Side-chain replacements in a minibinder against an Mth938-like protein

The target is an Mth938-like domain-containing protein.

Target sequence: MKFQREASSEFAITGYTAESVSVAGVEHRQSLLVSHQSVAAPWPVASFAEITASTVAAAIQVQPEIVIIGTGKKLRFPPPDALRPLRDASIGFEVMDTAAACRTYNVLLGEGRQVAALLLIE

Starting binder sequence: SNKSEREFIKKVILTAIDINKKVFNISDKEEMEKKVDELIKEKGLSEEDAKDVLLFLKRYWDHYIAQ

Every structure here is predicted, and every binding outcome is inferred from those predictions rather than measured.

Does D18E weaken the interaction between the binder and the target?

Prediction: No, the interaction tightens. D18, in the binder's first helix, has no stable partner, whereas E18 forms a salt bridge with target R113. Glutamate's extra methylene probably brings the same negative charge within reach. Binder Y60 also gains packing against target E94 and a hydrogen bond to the backbone of target V95. This variant becomes the current lead.

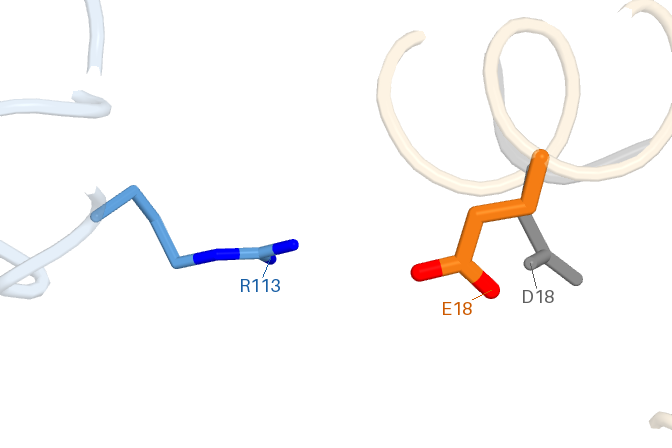
D18E beside target R113, with the old side chain gray, the new one orange and the target's residues blue. The close-ups each come from a single predicted structure, whose polar contacts are dashed; the text counts only contacts that most of the models share.

Suppose F24M were present. Would this design become a poorer binder?

Prediction: No, about as good as before. In a binder loop, F24 rests against target R87 and F93, while methionine keeps only R87. Binder Y60 trades target F77 and E94 for F93, perhaps compensating, and binder N20 loses its hydrogen bond to target E94. The replacement is not kept.

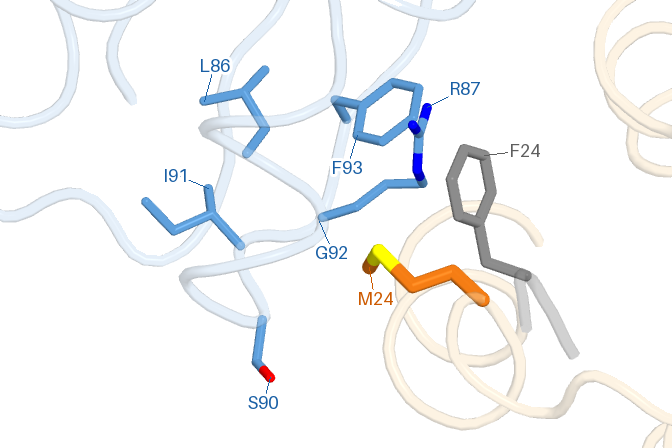
F24M among target R87, S90 and F93.

Does the N20D variant bind more tightly or more loosely than the current lead?

Prediction: Far more loosely. N20, in the binder's first helix, hydrogen-bonds to target E94, and with aspartate the binder cannot be placed reliably. The previous variant loses that bond harmlessly, so the likelier cause is a negative charge facing another. The current lead keeps N20.

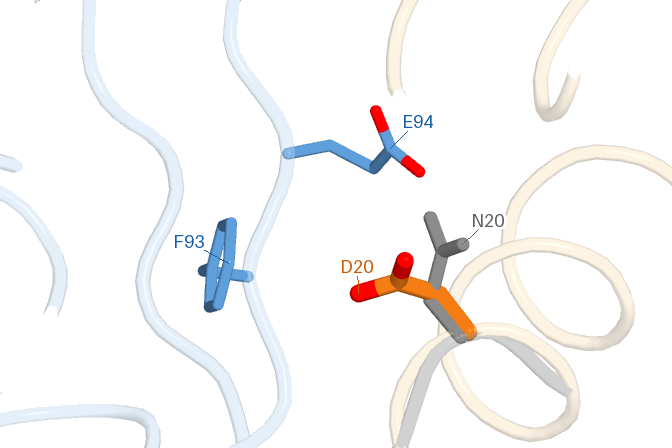
N20D laid onto the earlier design's pose, near target F93 and E94.

Does I13Q weaken the interaction?

Prediction: Yes, it does. I13, in the binder's first helix, only grazes target E94 and T104. Glutamine grazes these and M96, while binder N20 loses its bond to target E94. Such light contacts explain little, though a polar amide may be costly in a partly sheltered spot. Isoleucine stays.

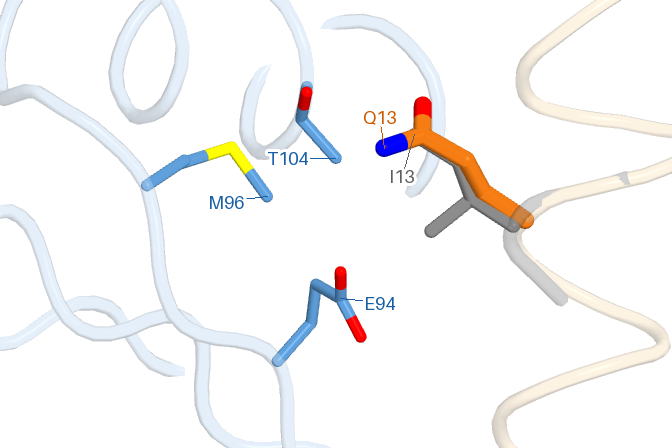
I13Q near target E94, M96 and T104.

Suppose N20D, K21E and F24L were present together. Would the design become a poorer binder?

Prediction: Yes, a much poorer one. Around the end of the binder's first helix, N20 bonds to target E94, K21 lies against target G92, and F24 meets target R87 and F93. The variant has no trustworthy pose to compare. N20D alone already causes a large predicted loss, so the other replacements cannot be judged. None is kept.

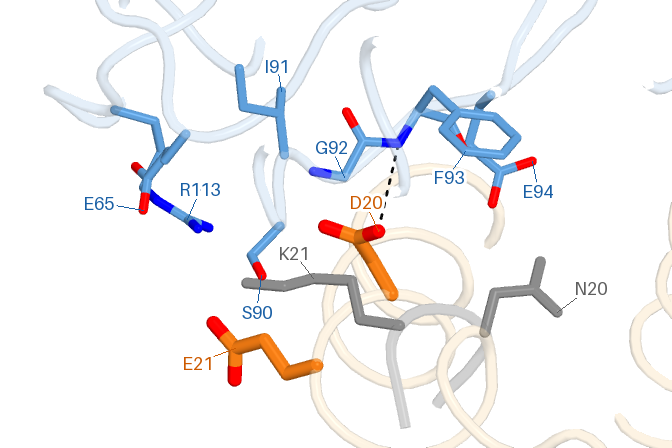
N20D and K21E near target E65, G92 and E94.

Would you say the H63W variant binds more tightly or more loosely than the current lead?

Prediction: Neither; it binds about as well. H63, in the binder's third helix, touches target F77. The larger tryptophan also spreads over target P78, P79 and P80. Aromatic rings often sit well on prolines, yet the wider contact brings no predicted gain, and histidine stays.

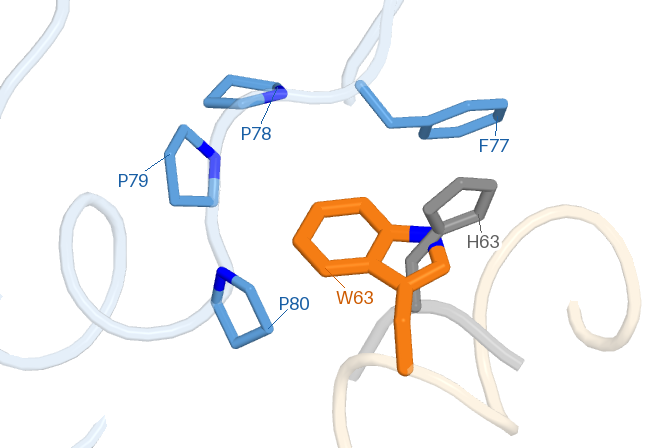
H63W beside target F77, P78, P79 and P80.

Does I9P weaken the binder's hold on the target?

Prediction: Yes, it weakens it. I9, in the binder's first helix, nestles against target T104, V107 and L108, while proline makes no lasting contact. The pose shifts: binder E5 leaves target R103 for M96 and the like-charged D97, and binder R6 leaves target V107. Proline probably both removes a hydrophobic anchor and disturbs the helix, since it lacks a backbone amide hydrogen. The variant is dropped.

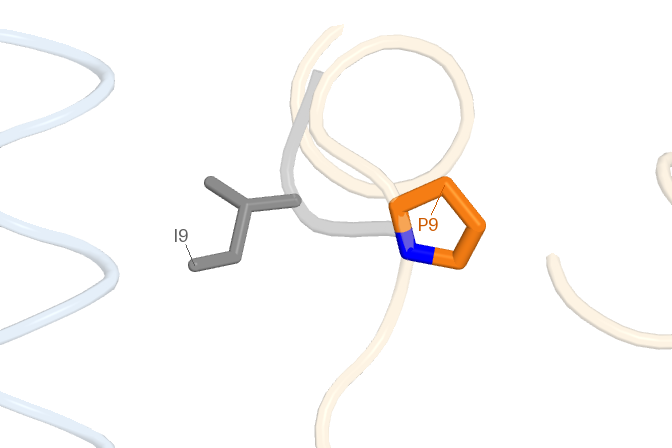
I9P, with the old binder laid onto the new pose and no target residue close enough to draw.

Suppose L14F were present. Would this make a poorer binder?

Prediction: No, one about as good as before. L14, in the binder's first helix, lies against target L108 and R113. Phenylalanine keeps both and adds target I66. Elsewhere, binder K21 reaches target S90 and binder N20 loses its bond to target E94. The site seems to accept either hydrophobic side chain, and leucine stays.

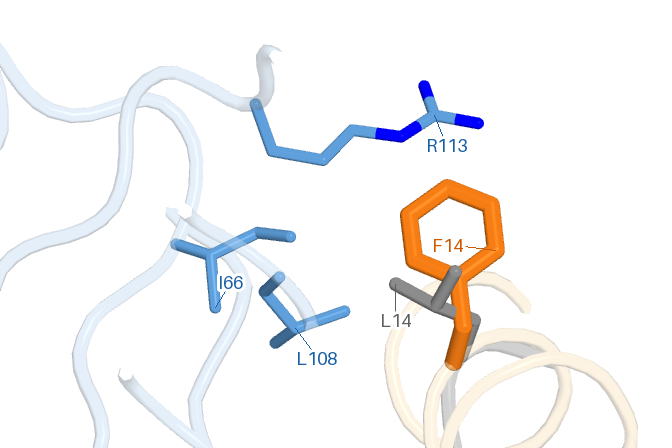
L14F among target I66, L108 and R113.

Does the R59K variant bind more tightly or more loosely than the current lead?

Prediction: Neither; it binds about as well. R59, in the binder's third helix, brushes target L75 and F77. Lysine settles more firmly on F77, but binder Y60 loses its hydrogen bond to the backbone of target V95. These changes may offset each other, and arginine stays.

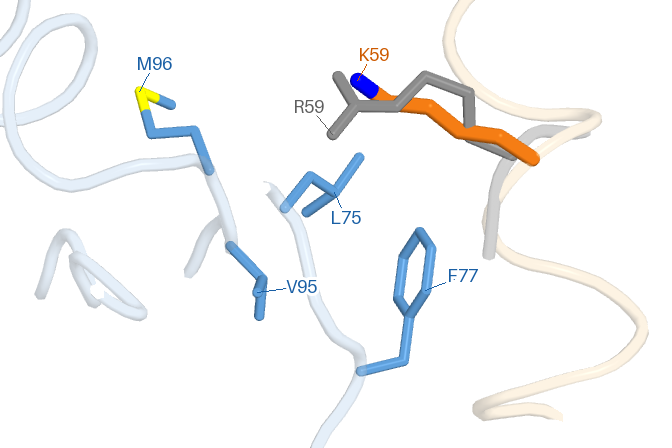
R59K near target L75, F77 and V95.

Does E5K weaken the interaction with the target?

Prediction: Yes, the interaction weakens. E5, early in the binder's first helix, lies along target R103 and forms a salt bridge with it. Lysine hardly reaches that arginine, as expected when attraction turns to repulsion. A new contact between binder Y64 and target P78 does not make up the loss, and glutamate stays.

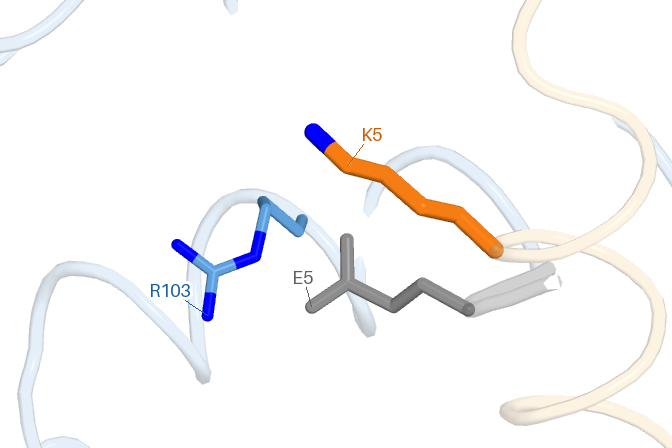
E5K beside target R103.

Suppose T15P, F24M and N25H were present together. Would the design become a poorer binder?

Prediction: No, a better one. In the binder's loop, M24 keeps target R87 and exchanges target F93 for S90. Binder H25 hydrogen-bonds to the backbone of target R87, a residue that asparagine only skims. Position 15, in the first helix, has no stable target contact before or after. Binder K21 gains target S90, and binder N20 loses its bond to target E94.

F24M alone is predicted to be neutral, so the new backbone bond is a plausible contributor, but an effect of the proline or of the combination cannot be excluded. All three replacements enter the current lead.

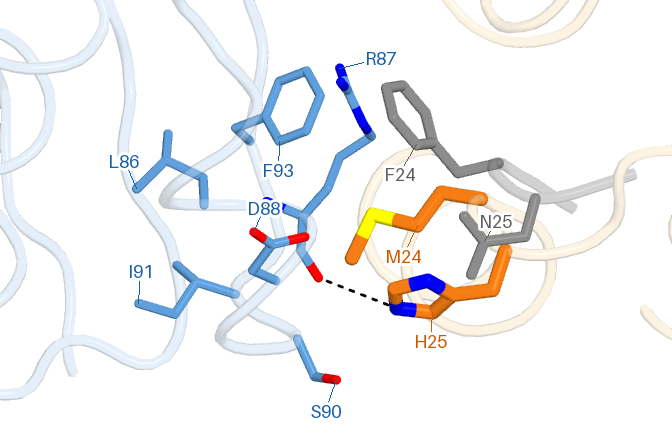
F24M and N25H near target R87, S90 and F93.

Does the variant with K10H, K21M and Y60Q bind more tightly or more loosely than the current lead?

Prediction: More loosely, unfortunately. In the binder's first helix, K10 touches target V107 and forms a salt bridge with target E111, while histidine keeps only packing and a hydrogen bond with E111. Binder M21 keeps target G92 and swaps S90 for I91. In the third helix, binder Q60 bonds to target E94, where the current lead's tyrosine has no steady partner.

Binder L14 and E18 also lose their hold on target R113, and binder I17 loses target I66. The missing salt bridges may matter most, though no single replacement can be blamed. None is kept.

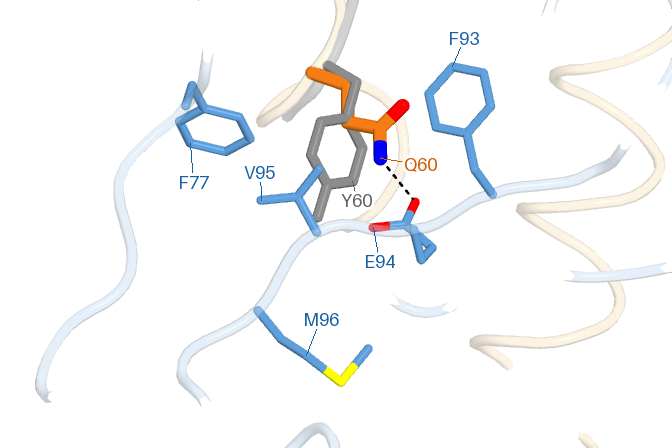
Y60Q near target F77, F93 and E94.

Does N20Q weaken the interaction?

Prediction: No, the interaction tightens. Binder N20 has no stable contact in the current lead, while the longer glutamine hydrogen-bonds to the backbone of target F93. It plausibly offers reach without the charge that aspartate brings. Binder K21 leaves target S90 for a salt bridge and a backbone hydrogen bond with target E65, and binder Y64 moves from target F77 to F93. This variant becomes the current lead.

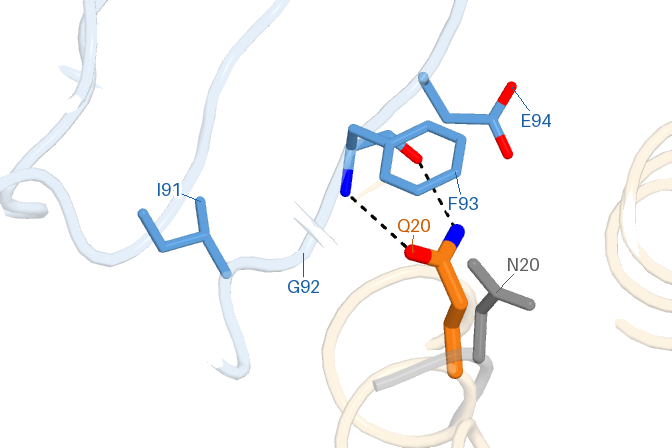
N20Q beside target G92, F93 and E94.

Suppose I17F were present. Would this design become a poorer binder?

Prediction: Yes, a poorer one. I17, in the binder's first helix, fits against target strand residues I66, G92 and E94. Phenylalanine adds target F93 and L108, but binder K21 loses its bond to the backbone of target E65. The ring may be too bulky to let its neighbors seat properly. Isoleucine stays.

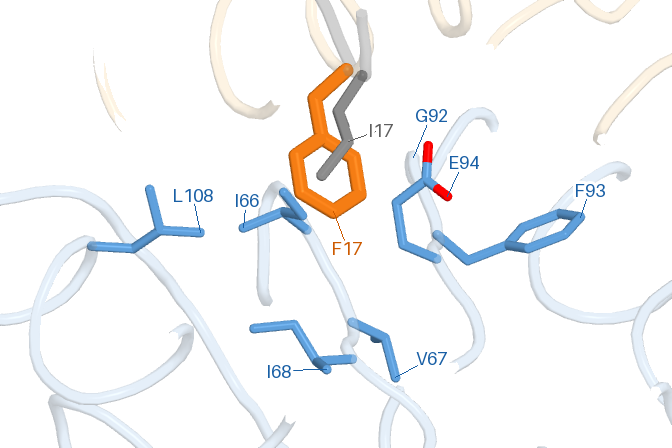
I17F among target I66, G92, F93, E94 and L108.

Would you say the variant with F56L, D62E and H63R binds more tightly or more loosely than the current lead?

Prediction: Neither; it binds about as well. All three lie in the binder's third helix. Leucine only brushes target E94, on which phenylalanine rests, position 62 has no steady contact either way, and arginine touches target F77 as histidine does. Binder I65 gains target R87, while binder R59 and Y64 lose bonds to the backbones of target V95 and P78, respectively. The variant is set aside.

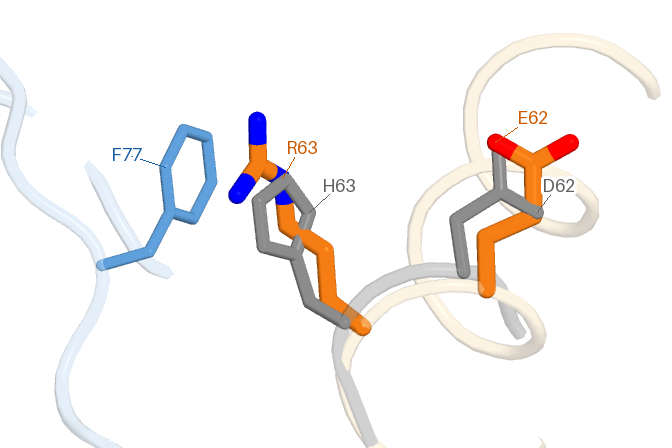
H63R and D62E, shown with target F77.

Do L54K, W61Y and H63R together weaken the interaction?

Prediction: No, it is essentially unaffected. Positions 54 and 61 of the binder's third helix make no lasting target contact in either form, and R63 preserves the contact with target F77, which probably explains the tolerance. Binder H25 and I65 gain packing against target R87, while binder R59 loses its bond to target V95. The current lead is unchanged.

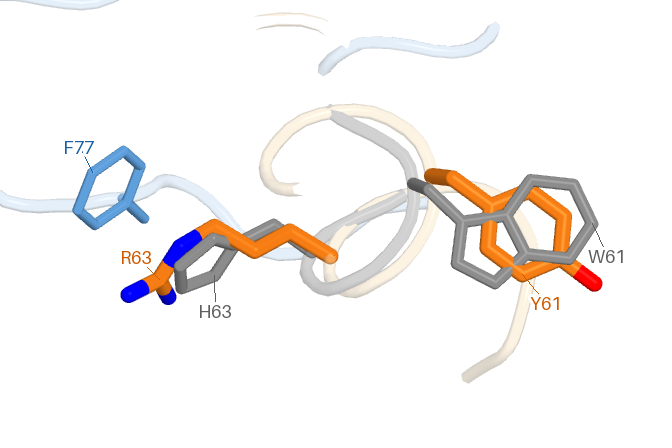
H63R and W61Y, shown with target F77.

Suppose E5G, K10N and K21L were present together. Would the design become a poorer binder?

Prediction: Yes, a far poorer one. In the binder's first helix, E5, K10 and K21 form salt bridges with target R103, E111 and E65, respectively. The variant removes all three charges, and no dependable pose emerges. Lost charge pairing is a likely cause, and glycine may also loosen the helix, but the effects cannot be separated. None is kept.

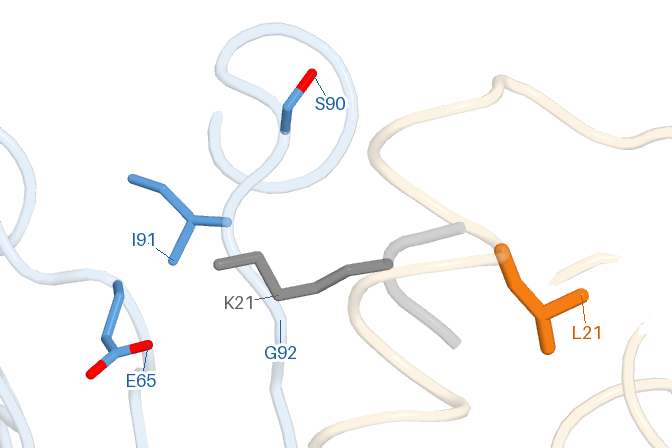
K21L laid onto the earlier design's pose, near target E65, S90 and G92.

The best design overall carries T15P, D18E, N20Q, F24M and N25H. It is predicted to bind far better than the starting binder, with a confidently modelled interface.

Final binder sequence: SNKSEREFIKKVILPAIEIQKKVMHISDKEEMEKKVDELIKEKGLSEEDAKDVLLFLKRYWDHYIAQ

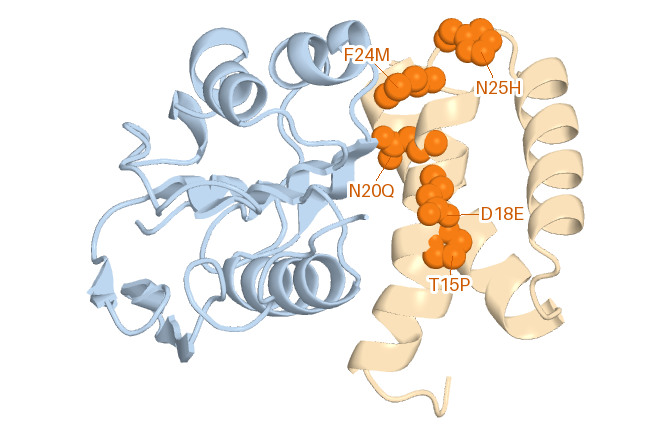
The whole final complex, with the target pale blue, the binder pale orange and the side chains that differ from the start as orange spheres.

The predictions favor a first helix that combines hydrophobic packing with matched charges. Binder I9 covers target T104, V107 and L108, leucine or phenylalanine at 14 meets target L108 and R113, and binder I17 fits against target I66, G92 and E94. Around them, glutamates at 5 and 18 pair with target R103 and R113, and lysines at 10 and 21 pair with target E111 and E65.

They also favor polar side chains that reach the target's backbone: glutamine at 20 and, less certainly, histidine at 25, beside methionine at 24. The binder's third helix lays F56, R59, Y60, H63 and Y64 across the surface around target F77, P80, F93 and E94, with position 63 accepting histidine, tryptophan or arginine.

The predictions argue against aspartate at binder position 20, lysine at 5, proline at 9, glutamine at 13, a bulky ring at 17, and stripping several salt bridges at once. Larger aromatic side chains add contacts at 14, 17 and 63 without improving predicted binding, so suitable reach and charge appear to count for more than bulk.